Biochemist: The target is a short-chain dehydrogenase/reductase (SDR) from Lactobacillaceae: MTQTLVLVGIGKSGLGEAIIKRFAQANFKIILMGRNQAKLLATQTKLATEQIPVTIQQLNLTDSDSIRRAFSAIDQIDVLIYNAVARRSVESKDLSRQAAERDFAITVGGAIDCVQAALSKLNPENSAILFTGGGVALKPAIANSSMSLDKAALRNYAFGLAKNLQQRHVYVGTVTITQGVRPDSDYAPDKISAAYWQLYQVQPQNFEIII

The starting design is a 75-residue minibinder: SPYRAFSLAEIDAFLEEHGLKNEEDVYFFMVELAELLQRAYAQGRNDPELRRTVAEHADAVISYSDVMDDKRGYD

Predicted complex (target, then binder):
Amino acid sequence: MTQTLVLVGIGKSGLGEAIIKRFAQANFKIILMGRNQAKLLATQTKLATEQIPVTIQQLNLTDSDSIRRAFSAIDQIDVLIYNAVARRSVESKDLSRQAAERDFAITVGGAIDCVQAALSKLNPENSAILFTGGGVALKPAIANSSMSLDKAALRNYAFGLAKNLQQRHVYVGTVTITQGVRPDSDYAPDKISAAYWQLYQVQPQNFEIII
Amino acid sequence: SPYRAFSLAEIDAFLEEHGLKNEEDVYFFMVELAELLQRAYAQGRNDPELRRTVAEHADAVISYSDVMDDKRGYD
């Protein structure tokens, strides 16, 4: 009946809000998850002023138990979008093991945990898992080496998962975003969010939309 | 509008005036502010001017949270 979107990671520059608005137009129930409770509450309030109800759930993406608990109350998931990312200004030659592992835990580890927590709740007739990718997965950014590494790993994980879940009627894909979110451009939040809806509706066989 | 949104500079000034320096205290203050905005919306949600003003204040909270998150390196 009513379809449910779970969005993990509010994101920056209005992307999470735009994704929520796009799915709300299709009458999806929205569950928004993130680390920052103040940001979750403020986002929920802002969207309420636009008559878009959102359920919020705080979680810690480096804590598997926290993730499991956050998903425990959810009955059914039609679309899961993983949009969380760790950012660090660091060149490859300066990236420490500790920093890389910490960032990986959020960008990739959290994604793996969220997928596992969601598996038993995915609509068995048709559901989707969508990942926010980045152009840095394809061409590393000099000053964003840790994120570049993690987005490459996430993209690899997503493609493997896509093949794994085909027979379960679960589509898996990435929206690979090659530039930063900028209003009044081709990378405005509403234009980027359309790519998530397109990925969900079209379900391209290469598992990816690059914008 | 008598209910204009706080600027980032005004949030910073308030935190400094009240000695809220450590990250945990700032985080707690931001949560309380966000909760206050929800209550304000609930009391006057049929008033278009209040809806717009609450939305502007929510944007200020989101923006300040993004500034703090940039210092910590994640979203």
């Amino acid at each position: 009946m009513t379809q449910t979107l779970v969005l993990v990671g509010i994101g920056k520059s209005g992307l999470g809000e735009a994704i929520i608005k796009r799915f709300a137009q299709a009458n999806f129930k929205i569950i928004l998850m993130g680390r920052n409770q103040a940001k979750l509450l403020a986002t929920q309030t802002k969207l309420a002023t636009e008559q878009i109800p959102v359920t919020i759930q705080q979680l810690n993406l480096t804590d598997s138990d926290s993730i499991r608990r956050a998903f425990s109350a959810i009955d059914q998931i039609d679309v899961l979008i993983y949009n969380a990312v760790a950012r660090r200004s660091v060149e490859s030659k300066d990236l420490s093991r500790q920093a890389a592992e910490r960032d990986f835990a959020i960008t990739v580890g959290g994604a793996i945990d969220c997928v596992q927590a969601a598996l038993s709740k995915l609509n068995p007739e048709n559901s989707a898992i969508l990942f926010t990718g980045g152009g840095v997965a394809l061409k590393p950014a000099i000053a964003n080496s840790s994120m570049s590494l993690d987005k490459a790993a996430l993209r690899n994980y997503a493609f493997g998962l896509a093949k794994n879940l085909q027979q379960r009627h679960v589509y898996v894909g990435t929206v690979t975003i090659t530039q930063g979110v900028r209003p009044d451009s081709d990378y405005a939040p509403d234009k980027i969010s359309a790519a998530y809806w397109q990925l969900y509706q079209v379900q391209p066989q290469n598992f990816e939309i690059i914008i | 509008s008598p209910y204009r949104a706080f600027s980032l500079a005004e949030i910073d000034a308030f935190l400094e005036e009240h000695g809220l320096k450590n990250e945990e205290d700032v985080y707690f203050f931001m949560v309380e502010l966000a909760e206050l905005l929800q209550r304000a919306y609930a009391q006057g949600r049929n008033d278009p001017e209040l809806r717009r003003t609450v939305a502007e204040h929510a944007d200020a909270v989101i923006s300040y949270s993004d500034v703090m998150d940039d210092k910590r390196g994640y979203d």

How does it sit?

Structural biologist: Every structure and binding outcome here is a computed prediction, not a measurement. The binder's second and third helices lie along the target helix running from Gln37 to Thr49. Binder Asp59, Asp66, Asp69 and Asp70 form salt bridges with target Lys46, Lys39, Arg35 and Lys12, respectively. The binder's tail makes backbone hydrogen bonds with target Val85 and Arg87.

Biochemist: Round one is Val31→Ala, in the binder's second helix. What happens?

Structural biologist: It scores below the start, so valine stays. Valine touches target Gln37 and Ala38, whereas the shorter alanine reaches only Ala38. Binder Tyr27 also loses its hydrogen bond to target Gln37. A new one from binder Asp69 to target Asn36 apparently does not compensate.

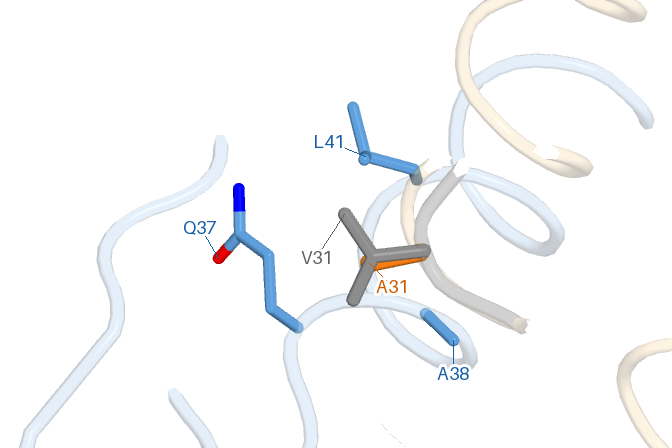
Val31→Ala beside target Gln37, Ala38 and Leu41, with the old side chain gray, the new one orange and target residues blue. In every panel, a dashed line is a polar contact in that particular model; only those that persist from model to model count as bonds in the text.

Biochemist: What about Tyr74→Glu, in the tail?

Structural biologist: That is predicted to bind more tightly and becomes the best design so far. Tyrosine rests against target Arg35, Ala86 and Ile106. Glutamate gives up Ala86 but keeps the others and adds a salt bridge to Arg35, the likely source of the gain. Binder Asp69 also picks up target Asn36 and Lys39.

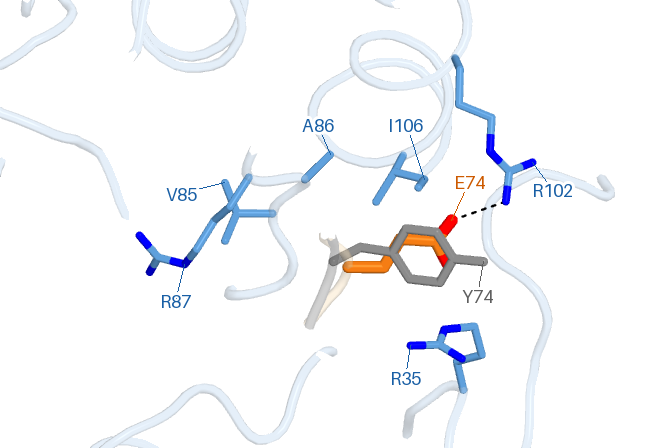
Tyr74→Glu with target Arg35, Ala86, Arg102 and Ile106.

Biochemist: And His57→Asn, in the third helix?

Structural biologist: It scores far below the best design so far and is dropped. Neither residue holds a steady contact with the target. Binder Gln38 loses a hydrogen bond to target Thr45, but the contacts do not explain so large a fall.

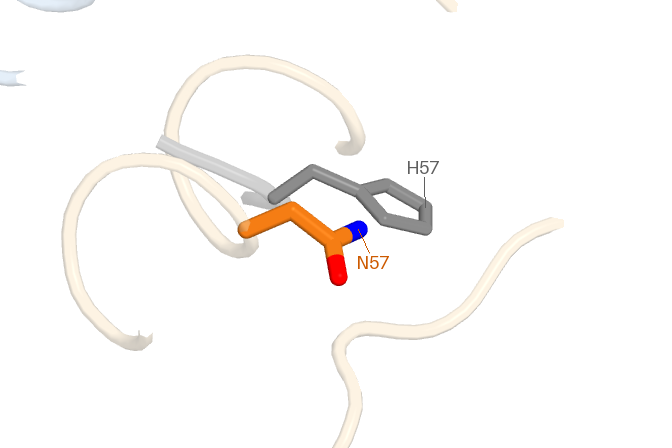
His57→Asn, with no target residue near enough to draw.

Biochemist: Round four combines Glu32→Arg, Tyr41→Arg, His57→Asn and Asp75→Gln.

Structural biologist: The set scores above the best design so far, and all four carry forward. Binder positions 32 and 57 have no steady target contact before or after. Arg41, in the second helix, keeps the hydrogen bond to target Ala48's backbone but loses tyrosine's packing. At the tail's tip, Gln75 trades a salt bridge with target Arg87 for packing against target Val85. No single swap can take the credit, and the tolerance of Asn57 here suggests that context matters.

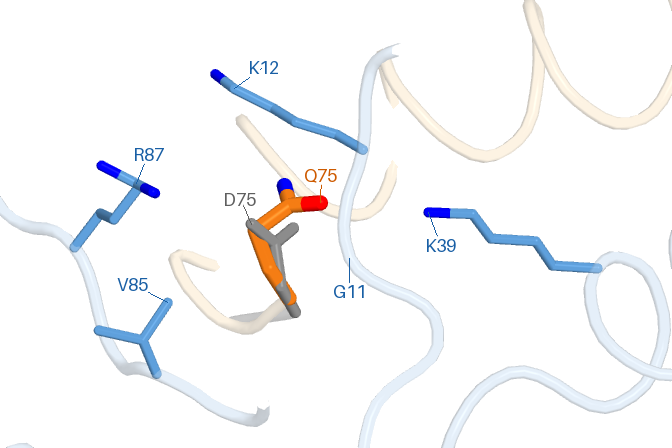
Asp75→Gln with target Lys12, Val85 and Arg87.

Biochemist: How do Leu37→Phe and Arg72→Leu fare together?

Structural biologist: They score about level with the best design so far, and neither is kept. In the second helix, phenylalanine settles against target Ala48 and Thr49, which leucine only grazes. In the third, Leu72 hydrogen-bonds through its backbone to target Arg102. Binder Glu23 and Asp69 gain salt bridges to target Arg35, so added contacts need not improve a prediction.

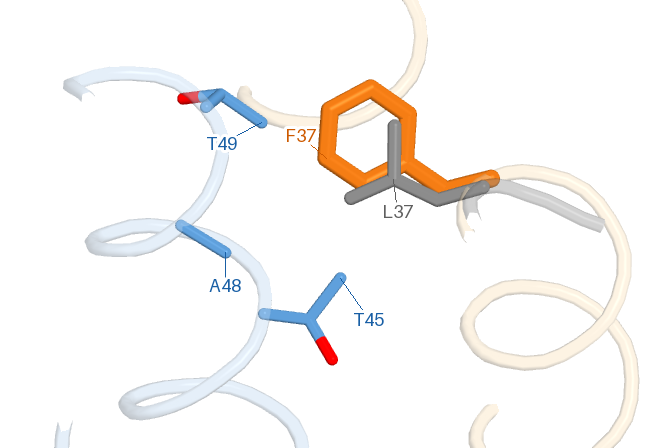
Leu37→Phe with target Thr45, Ala48 and Thr49.

Biochemist: Round six brings Phe28→Asn, Ala55→Asp, Glu74→Tyr and Gln75→Asp.

Structural biologist: Predicted binding is far weaker, and the set is discarded. Binder position 28 stays out of steady contact, and position 55 remains at the fringe. The tail changes more: positions 74 and 75 lose their hold on the target, including the salt bridge to its Arg35 and the backbone bond to its Val85. That release plausibly explains the fall, though no swap is isolated.

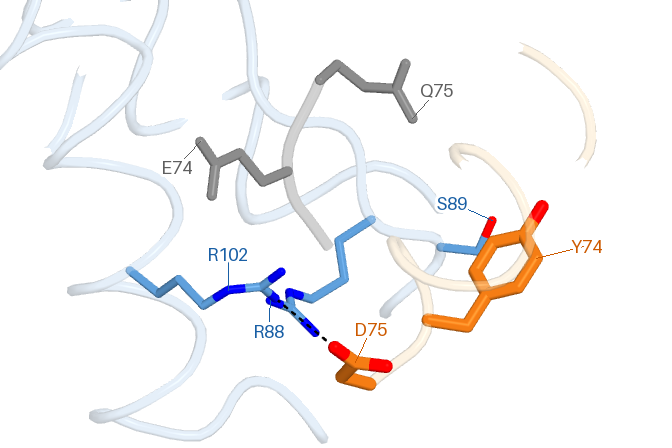
Gln75→Asp and Glu74→Tyr with target Arg88, Ser89 and Arg102, the old binder overlaid on the new pose.

Biochemist: What does Asp66→Trp do in the third helix?

Structural biologist: It scores far below the best design so far, so aspartate stays. Tryptophan lies against target Gly11, Lys12 and Lys39, but cannot make aspartate's salt bridge with that last lysine. Charge pairing seems worth more here than a broad aromatic surface.

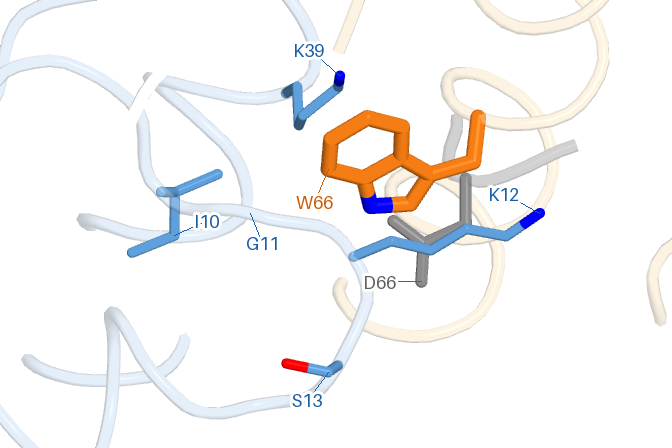
Asp66→Trp with target Gly11, Lys12 and Lys39.

Biochemist: And Val31→Leu?

Structural biologist: Predicted binding is essentially unchanged, and valine remains. In this design, either side chain touches target Leu41. Taken with the alanine result, this suggests that a medium-sized hydrophobic residue is enough.

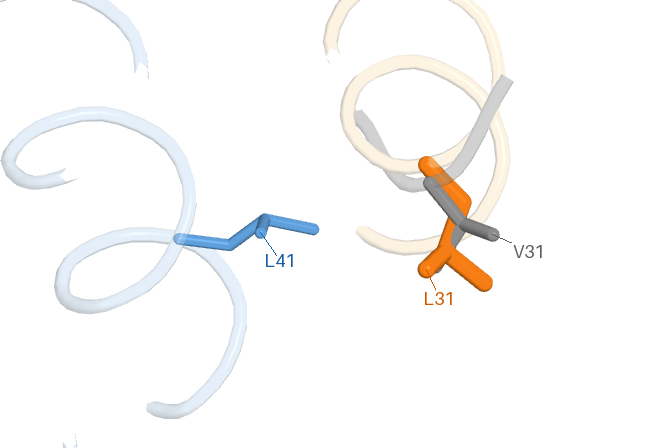
Val31→Leu beside target Leu41.

Biochemist: Round nine is Tyr27→Asp, in the second helix.

Structural biologist: It scores about the same as the best design so far and is not adopted. Tyrosine leans on target Gln37 and Ala38, while aspartate makes no lasting contact. The ring's packing therefore appears dispensable.

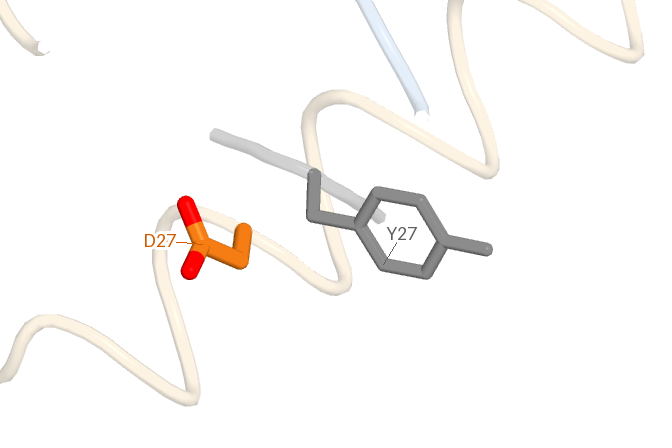
Tyr27→Asp, the old binder overlaid on the new pose, with no target residue near enough to draw.

Biochemist: What about Ser65→Asp with Glu74→Tyr?

Structural biologist: The pair is predicted to bind far more weakly and is rejected. Beforehand, Ser65 in the third helix touches target Lys39, and Glu74 pairs with target Arg35. Afterward, the binder cannot be placed reliably, so its contacts are unknown. Losing glutamate's charge may contribute, but Asp65 could also be responsible.

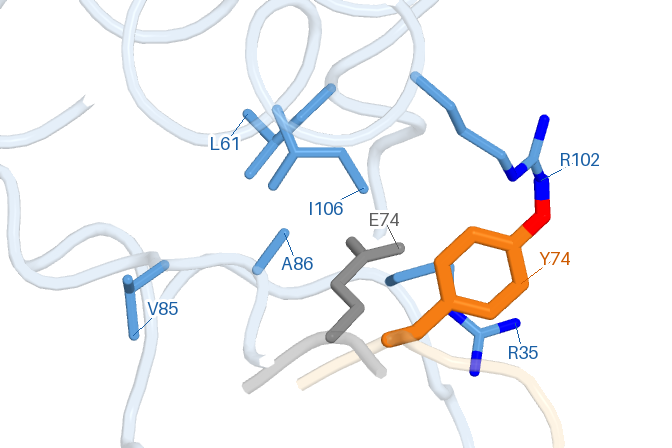
Glu74→Tyr with target Arg35, Arg102 and Ile106.

Biochemist: Round eleven pairs Arg41→Tyr with Asp59→Thr.

Structural biologist: This scores above the best design so far, and both are kept. Tyr41 retains the bond to target Ala48's backbone and adds a hydrogen bond to target Gln51. In the third helix, Asp59 pairs with target Lys46 but sits near the target's negative Glu17. Neutral threonine hydrogen-bonds to that lysine, presumably without the repulsion. Either swap, or both, could account for the gain.

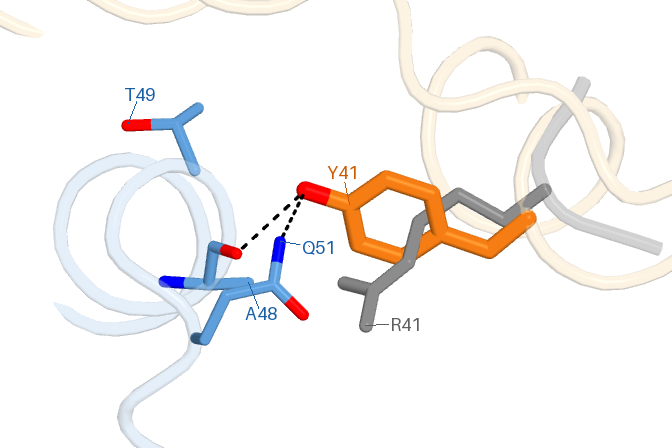
Arg41→Tyr with target Ala48, Thr49 and Gln51.

Biochemist: And Arg51→Tyr with Thr59→Trp, both in the third helix?

Structural biologist: They score far below the best design so far, and neither stays. Arg51 rests on target Thr49 and Thr59 bonds to target Lys46, but the variant has no dependable placement to compare. Tryptophan may be too bulky for threonine's spot, although the two effects cannot be separated.

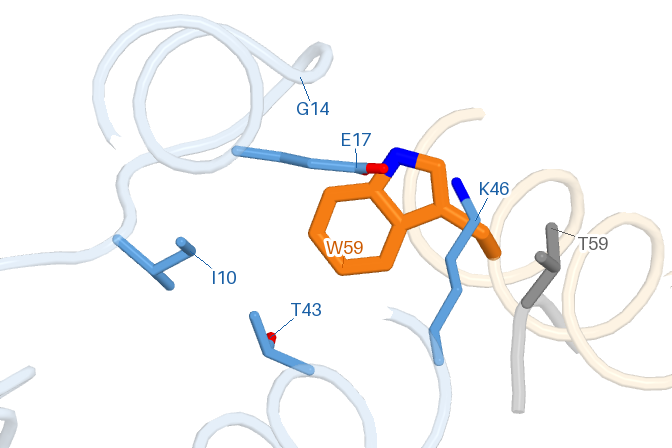
Thr59→Trp with target Glu17, Thr43 and Lys46.

Biochemist: Round thirteen is Asp70→Ala with Gln75→Asp.

Structural biologist: Tighter binding is predicted, making this the best design so far. Ala70, in the third helix, gives up a salt bridge to target Lys12. Asp75 keeps the backbone bond to target Val85 and restores the salt bridge to target Arg87. At the binder's other end, Pro2's backbone now bonds to target Lys46, and Tyr3 meets target Gly14 and Glu17. The acid may be better placed at the tip, but the gain belongs to the pair.

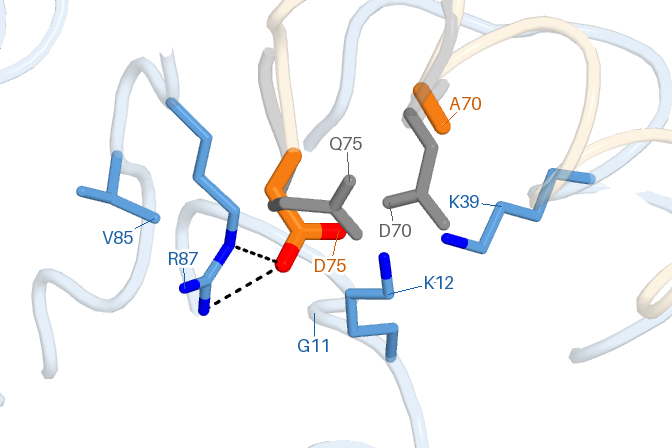
Gln75→Asp and Asp70→Ala with target Lys12, Val85 and Arg87.

Biochemist: What comes of Val31→Ala, Arg45→Tyr, Ile62→Leu and Glu74→Tyr?

Structural biologist: They are predicted to bind far more weakly, and none is kept. Ala31 only brushes target Leu41, and loop position 45 has no steady contact either way. Leu62 keeps target Ala42 but exchanges Thr43 for Lys39. Tyr74 forfeits salt bridges to target Arg35 and Arg102, and the new contacts of binder Pro2 and Tyr3 disappear. Earlier single swaps make Ala31 and Tyr74 reasonable suspects.

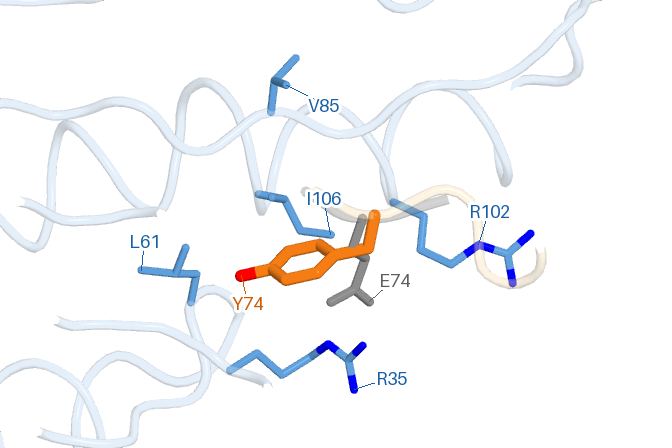
Glu74→Tyr with target Arg35, Val85, Arg102 and Ile106.

Biochemist: And Met30→Tyr, in the second helix?

Structural biologist: It scores far below the best design so far, so methionine stays. Its flexible chain fits against target Leu41, Ala42 and Thr45, whereas tyrosine merely skims target Ala38. Binder Tyr27 and Val31 gain contacts around target Gln37 while binder Pro2 and Tyr3 lose some, suggesting that the rigid ring shifts the binder.

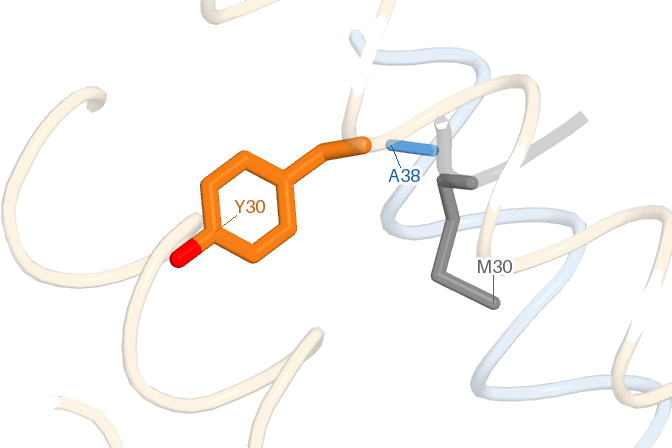
Met30→Tyr with target Ala38, the old binder overlaid on the new pose.

Biochemist: Which design is best overall?

Structural biologist: The one from round thirteen, which scores far above the start and has a confidently predicted interface. It carries Glu32→Arg, His57→Asn, Asp59→Thr, Asp70→Ala and Tyr74→Glu: SPYRAFSLAEIDAFLEEHGLKNEEDVYFFMVRLAELLQRAYAQGRNDPELRRTVAENATAVISYSDVMDAKRGED

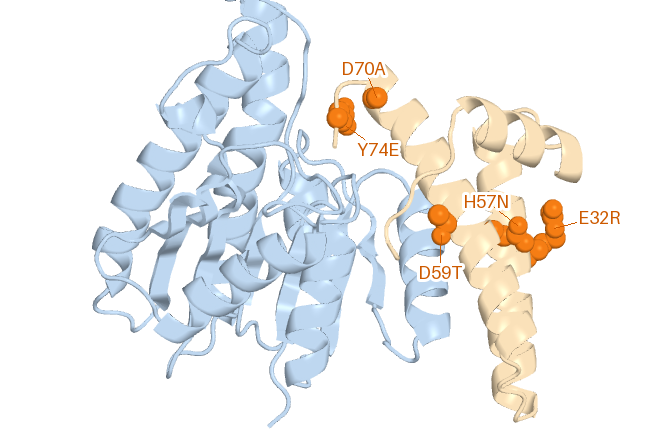
The final complex, with the target pale blue, the binder pale orange and side chains that differ from the start as orange spheres.

Biochemist: So what does this target want from a binder?

Structural biologist: The predictions favor acids placed against its basic residues: binder Glu74 at target Arg35 and Arg102, Asp66 at target Lys39 and, less certainly, Asp75 at target Arg87. Along the target helix, they favor flexible, hydrophobic Met30 and valine or leucine at binder position 31. Binder Tyr41 and a small, neutral Thr59 supply hydrogen bonds and are favored as a pair, while Tyr27 seems optional. They disfavor aromatic replacements at binder positions 30, 66 and 74, and alanine at 31. Extra packing appears to be a poor trade for a well-placed salt bridge.